Mutating an antibody Fv against a bacterial XRE-family helix-turn-helix domain

Our target is the helix-turn-helix domain of a bacterial XRE-family DNA-binding transcriptional regulator.

Target sequence: MGNTFFKEKIRRLREDKKLTMEQLAAEVNVTKSRVNMWENNGTVPRPDVLLKLARFFQVTTDDLLGNIPTTEENMRLNSIQRNLKKLTDSDLERAEAAMKLIFSDIWEEDMEKEEHGKL

Starting Fv, with heavy (HC) and light (LC) chains each numbered sequentially: VH: QVQLQQSGSEMARPGASVKLPCKASGDDLDDVIFHWVKQRHGHGPEWIGNIDPEQGAANYAEKFKNKVTLTVDRSSRTVYMHLSRLTSEDSAVYYCTREKGRYGRLYWGQGTSLTVSS VL: DILMTQTPLSLPVSLGDQASISCRSSQNLQEGNVNNYLEWYLQRPGQSPKLLIYKASNRFSGVPDRFSGSGSGTDFTLKISRVEAEDLGIYYCFQGLEPPYTFGGGTKLEIK

A model of the two together, with the target as the first chain:
Amino acid sequence: MGNTFFKEKIRRLREDKKLTMEQLAAEVNVTKSRVNMWENNGTVPRPDVLLKLARFFQVTTDDLLGNIPTTEENMRLNSIQRNLKKLTDSDLERAEAAMKLIFSDIWEEDMEKEEHGKL
Amino acid sequence: QVQLQQSGSEMARPGASVKLPCKASGDDLDDVIFHWVKQRHGHGPEWIGNIDPEQGAANYAEKFKNKVTLTVDRSSRTVYMHLSRLTSEDSAVYYCTREKGRYGRLYWGQGTSLTVSS
Amino acid sequence: DILMTQTPLSLPVSLGDQASISCRSSQNLQEGNVNNYLEWYLQRPGQSPKLLIYKASNRFSGVPDRFSGSGSGTDFTLKISRVEAEDLGIYYCFQGLEPPYTFGGGTKLEIK
Repeated sequence: MGNTFFKEKIRRLREDKKLTMEQLAAEVNVTKSRVNMWENNGTVPRPDVLLKLARFFQVTTDDLLGNIPTTEENMRLNSIQRNLKKLTDSDLERAEAAMKLIFSDIWEEDMEKEEHGKL
Repeated sequence: QVQLQQSGSEMARPGASVKLPCKASGDDLDDVIFHWVKQRHGHGPEWIGNIDPEQGAANYAEKFKNKVTLTVDRSSRTVYMHLSRLTSEDSAVYYCTREKGRYGRLYWGQGTSLTVSS
Repeated sequence: DILMTQTPLSLPVSLGDQASISCRSSQNLQEGNVNNYLEWYLQRPGQSPKLLIYKASNRFSGVPDRFSGSGSGTDFTLKISRVEAEDLGIYYCFQGLEPPYTFGGGTKLEIK
């Protein structure tokens, strides 16, 4: 069950964040060997882990799997995302605060991260 | 907590095949990886390969790729190591291990002693 | 493949002695300069290997404090401060950095 796009994508995303396989494993609560299988065998994880990866890397599950929809909505979201990725951490915090204010009726806060680091 | 149950002894003739079980007692096969290790008498351990029981994906050390096949039966919570074309070189203790948690710690079964003789 | 080389192959001791076992890897066992994926095992006759040390220096639960691991990168040491009878057997180092995972050739700790 090897997905060549996924294995190359996940390796690139991890290396871009300068994470070890163990550090990525901790972020999504799996073993290091499972991350190794993702990156070397192209094993695609079960849906809940795939969603954690997508959230952590700030991409869609379609992006992880190489399934890029071409709808106009997705093109606009991708464009916004590309420009937000140019921001420093401090500017991104300012952008997030502004978006929370503008779109407060739909904005969902992140889960607390402290609990995940203990597993 | 998973406990690993292996058969104690197995006998086989040269040229035959054998299927060594490793039964996990416990409730969670989704977040574990199983490894197999070969140890011939008087020698050090050798890693054979591993399997993700969730999806059946397996890796093998090169020297074992054409000798070993790892499978899983989720309904019986059993991982199997299939050895083919047996020779006396395959006589060894075969350990099943379980990797779980962020440290990737291995918990070892008691081993199966395989004897291949005519 | 990462080659693991242990020295000495045999280490005769008297009870109460300090023992020191060396393991060298053919490649750096650190990932991102963070963790050394090096483990130490003790195998008594007729038993499966038992984990003593993980990530080069951390004692596994229940392992006496007379066992200590040290080293980084490619050069690692296991020390036993006062050898007891239960410590006799064969010690193996193991790299868990990348498949194929590999063991050292072993060091037999035995009474002289």

All structures here are predicted, and every outcome is computed from them rather than measured.

We begin with HC Ile33Leu + LC Pro99Leu. HC Ile33 rests against target Ser33, Arg34 and Met37, and LC Pro99 against target Asn36. The mutant ranks worse than the starting design, which remains our reference. The prediction cannot place it on the target with confidence, so we have no contacts to explain the drop or to single out either mutation.

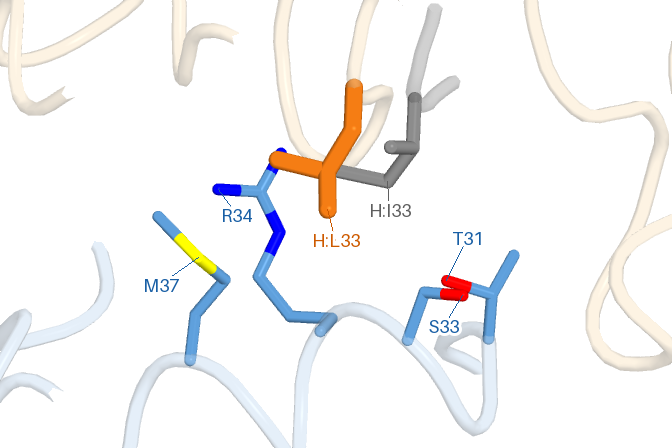
HC Ile33Leu beside target Ser33, Arg34 and Met37, with the old side chain gray, the new one orange and target residues blue. The close-ups each come from a single predicted structure, whose polar contacts are dashed; the discussion ignores those that don't recur across predictions.

Next comes LC Val34His + LC Tyr37Met. The valine has no lasting contact with the target, while the tyrosine hydrogen-bonds to target Glu22 and lies against it and Lys32. This pair ranks better, and both mutations enter the reference. LC His34 reaches target Thr20 and Gln23, hydrogen-bonding to the latter, and LC Met37 keeps the tyrosine's packing without its hydrogen bond. LC Glu31 also picks up the backbone of target Glu22, though a few HC contacts fall away. A polar ring reaching previously unused surface is a plausible source of the gain, but we cannot separate the two mutations.

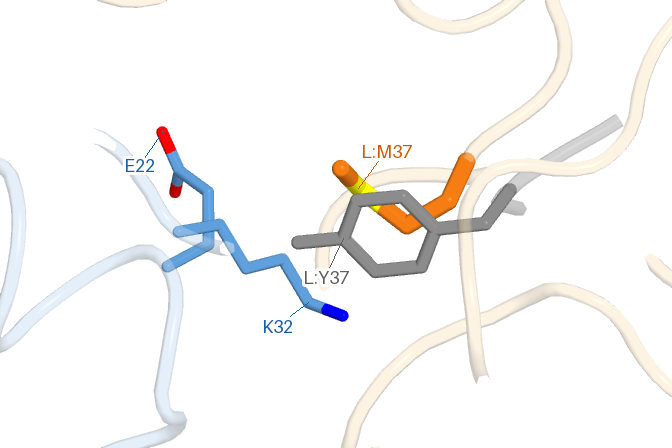
LC Tyr37Met with target Glu22 and Lys32.

Now take HC Ile51Val + HC Asp52Glu. The isoleucine only grazes target Met37; the aspartate packs against it and forms a salt bridge with target Arg34. The ranking is essentially unchanged, so we keep the reference. HC Val51 stays marginal, and HC Glu52 holds on to target Met37 but loses the bridge. That particular ion pair seems dispensable here, perhaps because HC Glu54 also pairs with the arginine.

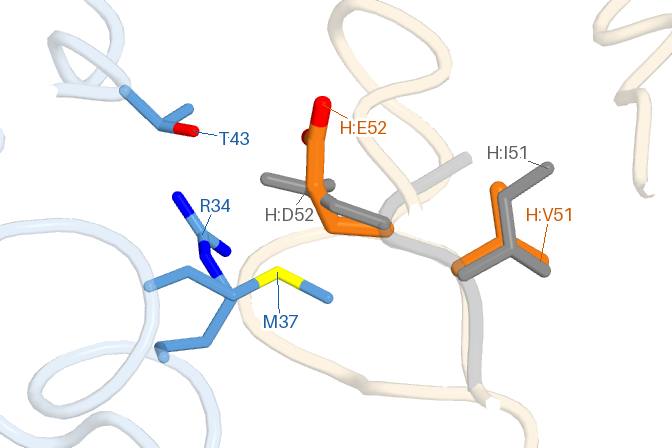
HC Asp52Glu and HC Ile51Val near target Arg34, Met37 and Thr43.

In HC Ile33Leu + HC Gly104Glu, we revisit the isoleucine that covers target Ser33, Arg34 and Met37, along with a CDR-H3 glycine that makes no consistent contact. The mutant ranks far better and becomes the reference. HC Leu33 covers the same patch. HC Glu104 packs against target Thr31 and Ser33, and hydrogen-bonds to the Ser33 side chain and the backbone of Lys32 and Ser33. Around them, HC Glu99 moves its hydrogen bond from target Ser33 to Thr31, HC Asp31 engages target Arg34 and Arg46, and HC Glu54 loses its bridges to those arginines.

Why might this work? Backbone NH groups at the start of a helix lack their usual partners, and a carboxylate suits them well. The new glutamate probably caps the target helix in this way, although the leucine may share the credit.

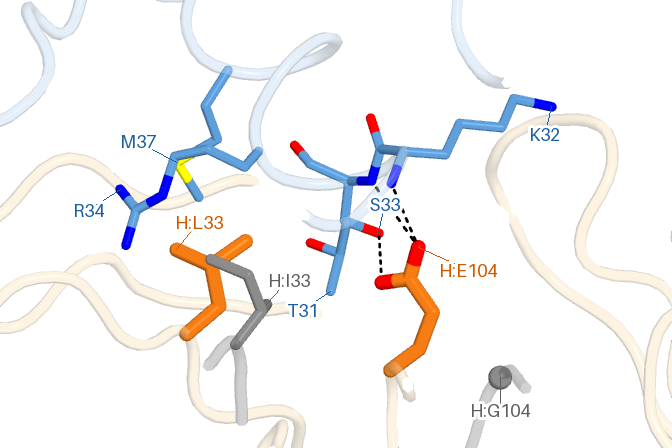
HC Ile33Leu and HC Gly104Glu with target Thr31, Lys32, Ser33, Arg34 and Met37.

Consider HC Asn59Ser + LC Lys55His. The asparagine hydrogen-bonds to target Asn41, and the lysine lies along target Glu22 in a salt bridge. This one ranks far worse, and we discard it. HC Ser59 merely brushes target Met37 and Asn41. LC His55 still packs and hydrogen-bonds with target Glu22, but the ion pair is gone. Serine is probably too short, and histidine is mostly neutral at physiological pH; either could account for the loss.

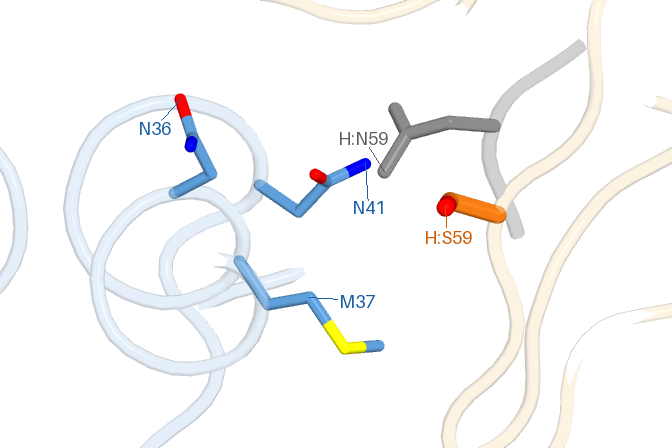
HC Asn59Ser near target Asn36, Met37 and Asn41.

We turn to HC Ala57Gly + LC Leu97Tyr. The alanine sits against target Asn41, and the leucine hydrogen-bonds to target Lys32 through its own backbone. The result ranks worse, leaving the reference in place. HC Gly57 only skims target Met37 and Thr43, while LC Tyr97 keeps the backbone bond and adds nothing. Elsewhere, LC His34 lets go of target Gln23, and HC Asp31 comes near the like-charged target Asp48. Losing the methyl group may loosen the fit, but these indirect shifts could matter as much.

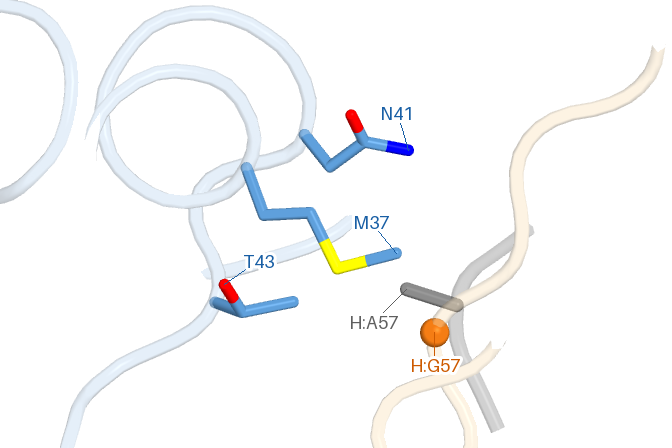
HC Ala57Gly near target Met37, Asn41 and Thr43.

What about HC Leu33Ile + HC Gln55Ile? The leucine covers target Ser33, Arg34 and Met37, and the glutamine packs on target Thr43 and hydrogen-bonds to the Val44 backbone. Together these mutations rank far worse, and neither is kept. HC Ile55 still meets target Thr43, but a hydrocarbon side chain cannot supply the hydrogen bond. HC Ile33 touches the same residues as leucine, yet HC Asp31 loses its grip on the target arginines and HC Glu99 returns to target Ser33. Those shifts reverse ones we saw when leucine came in, which hints that branching at this position helps set the surrounding contacts.

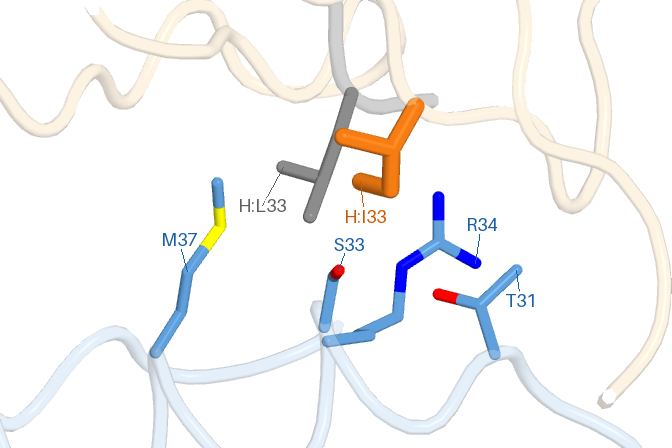
HC Leu33Ile with target Thr31, Ser33, Arg34 and Met37.

Over in CDR-L1, we have LC Glu31Arg + LC Met37Ile. The glutamate hydrogen-bonds to target Thr20 and the backbone of Met21 and Glu22, and forms a salt bridge with Lys32. The methionine leans on target Glu22. Against the reference, this ranks far worse and is set aside. LC Ile37 preserves the packing, but LC Arg31 retains only a faint touch on target Thr20, and LC His34 leaves target Gln23. The charge reversal is the likelier cause, since arginine cannot accept hydrogen bonds from backbone NH groups and would repel the target lysine.

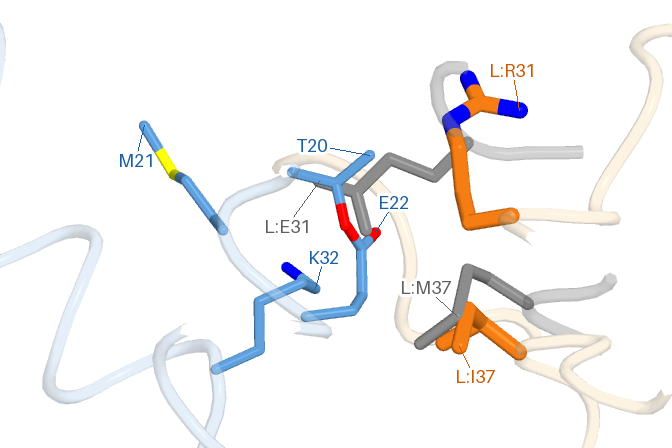
LC Glu31Arg and LC Met37Ile with target Thr20, Met21, Glu22 and Lys32.

The next mutant is HC Asn59Asp + HC Tyr103Glu. The asparagine has its hydrogen bond to target Asn41, while the tyrosine hardly reaches target Thr31. It ranks worse, so the reference stands. HC Asp59 touches target Asn41 without bonding to it, and HC Glu103 stays peripheral. Aspartate has the length that serine lacked but no donor group, which suggests that the amide itself matters. Another acid next to HC Glu104 may also disturb CDR-H3, where several contacts shift.

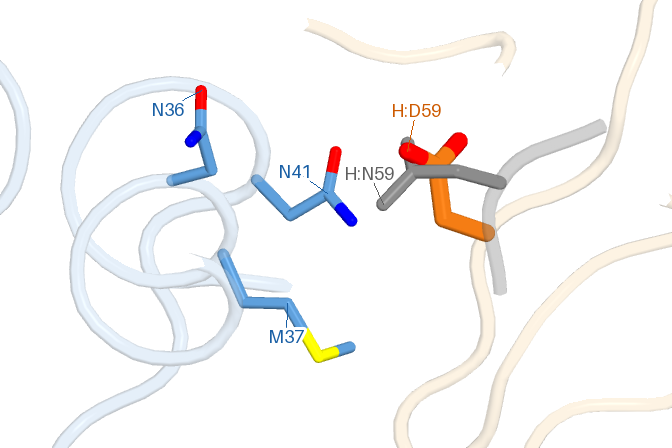
HC Asn59Asp near target Asn36, Met37 and Asn41.

Then we come to HC Asp30Ser + HC Ile51Val. The aspartate lies against target Arg46, and the isoleucine is just within reach of target Met37. The mutant ranks about level with the reference, which we retain. HC Ser30 has no stable contact, and HC Val51 again only grazes the methionine. Both positions appear to contribute little in this setting.

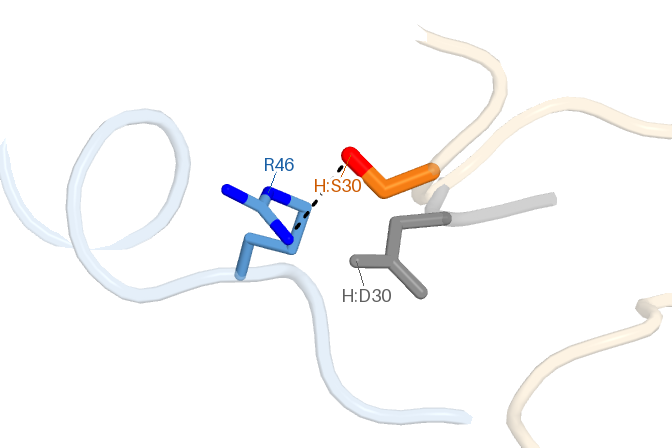
HC Asp30Ser with target Arg46.

Now for HC Pro53Phe + LC Pro99Leu. The HC proline makes no regular contact with the target, and the LC proline by now only brushes target Asn36. Here the mutant ranks better, and we carry both mutations forward. HC Phe53 still has no steady contact, and LC Leu99 is as marginal as the proline was. What does appear is a salt bridge from neighboring HC Glu54 to target Arg46. Replacing a proline may let CDR-H2 settle differently, but direct contacts do not explain the gain. Notice that both leucines from our first mutant are now in the reference, so their effect seems to depend on context.

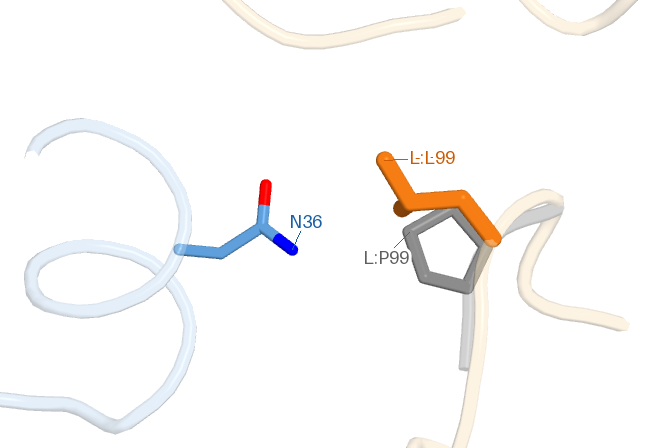
LC Pro99Leu with target Asn36.

Take HC Asp52Leu + HC Arg102Gly. The aspartate forms a salt bridge with target Arg34. The arginine forms one with target Glu22, lies across Ala26, Asn29 and Val30, and hydrogen-bonds to the Val30 backbone. This combination ranks worse and is dropped. HC Leu52 trades its bridge for packing on target Arg34, Met37 and Thr43, whereas HC Gly102 scarcely meets target Thr31. Since glutamate at HC 52 lost the same bridge at no evident cost, the missing arginine is the stronger suspect.

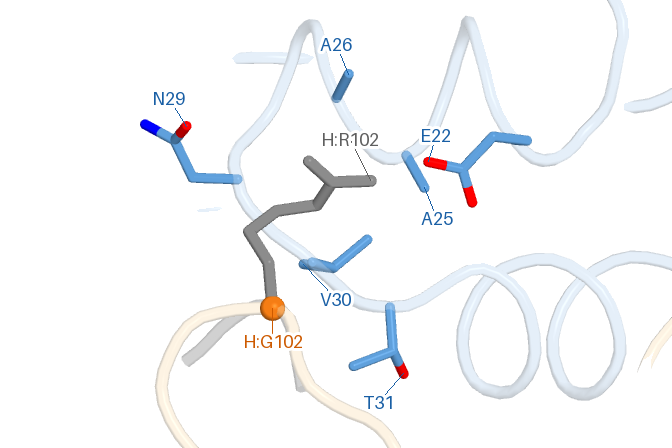
HC Arg102Gly near target Glu22, Ala26, Asn29, Val30 and Thr31.

We return to CDR-L1 with LC Glu31Trp + LC His34Ser. The glutamate ties together target Thr20, Met21, Glu22 and Lys32, and the histidine packs and hydrogen-bonds with target Gln23. The mutant ranks far worse, and the reference holds. LC Trp31 hydrogen-bonds to target Thr20 and packs there and on Glu22, but the backbone bonds and salt bridge vanish. LC Ser34 falls out of contact. As with arginine, bulk seems a poor substitute for the carboxylate, though both mutants also lose the hold on target Gln23.

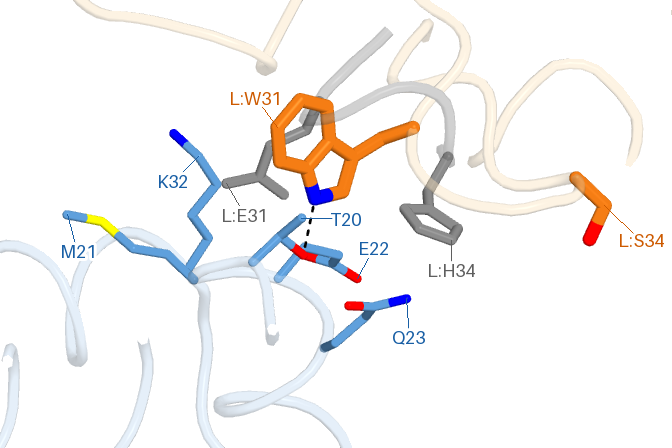
LC Glu31Trp and LC His34Ser with target Thr20, Met21, Glu22, Gln23 and Lys32.

Now consider LC Gly32Thr + LC Tyr101Gly. The glycine lightly touches target Thr20, and the tyrosine hydrogen-bonds to target Ser33. We see no real change in rank, and neither mutation is adopted. LC Thr32 grazes target Thr20 and Gln23, and LC Gly101 loses contact. Target Ser33 still has HC Glu104, which may make the tyrosine redundant. LC Glu31 also loses its bonds to the target backbone while keeping its salt bridge, so its charge may count for more than those bonds.

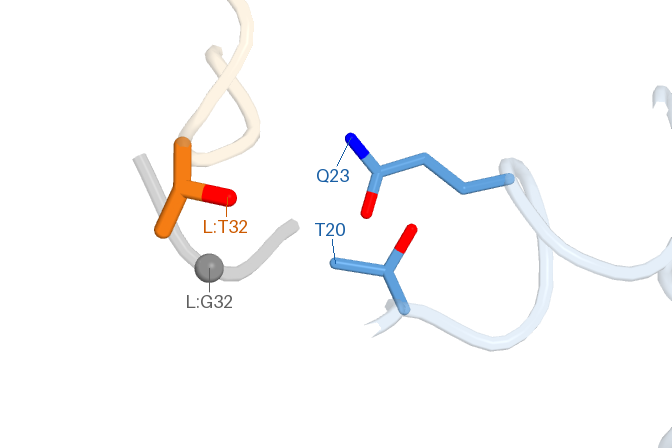
LC Gly32Thr with target Thr20 and Gln23.

The best design overall carries HC Ile33Leu + HC Pro53Phe + HC Gly104Glu and LC Val34His + LC Tyr37Met + LC Pro99Leu. It ranks far better than the start, with a confidently predicted interface.

Its sequence is: VH: QVQLQQSGSEMARPGASVKLPCKASGDDLDDVLFHWVKQRHGHGPEWIGNIDFEQGAANYAEKFKNKVTLTVDRSSRTVYMHLSRLTSEDSAVYYCTREKGRYERLYWGQGTSLTVSS VL: DILMTQTPLSLPVSLGDQASISCRSSQNLQEGNHNNMLEWYLQRPGQSPKLLIYKASNRFSGVPDRFSGSGSGTDFTLKISRVEAEDLGIYYCFQGLELPYTFGGGTKLEIK

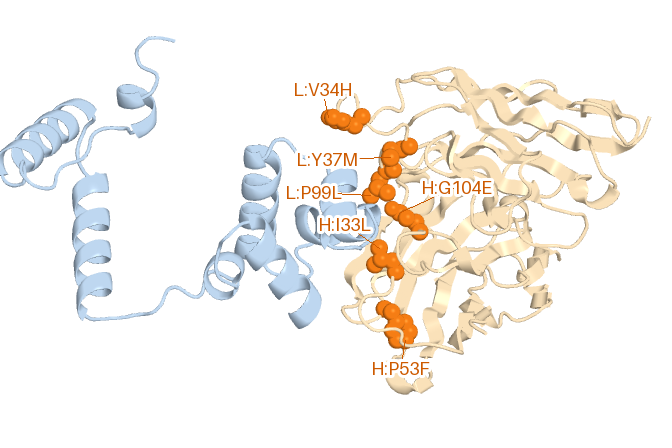
The whole final complex, with the target pale blue, the binder pale orange and side chains that differ from the start as orange spheres.

So what does this target want? Remembering that the mutations came in pairs, the predictions favor two well-placed carboxylates: HC Glu104 at target Thr31 to Ser33, and LC Glu31 between target Thr20 and Lys32. They favor positive side chains around target Glu22, from LC Lys55 and HC Arg102, and leucine at HC 33 over target Ser33, Arg34 and Met37. They also favor polar partners with the right reach: LC His34 for target Gln23, HC Asn59 for target Asn41 and HC Gln55 for the target Val44 backbone.

Acids at HC 30, 52 and 54 face target Arg34 and Arg46, but no single bridge there looks essential, and HC 51, LC 32 and LC 101 appear tolerant. The predictions argue against replacing LC Glu31 with a basic or bulky residue, removing the positive charges near target Glu22, cutting HC Ala57 back to glycine, or swapping the amides at HC 55 and 59 for side chains that cannot make their hydrogen bonds.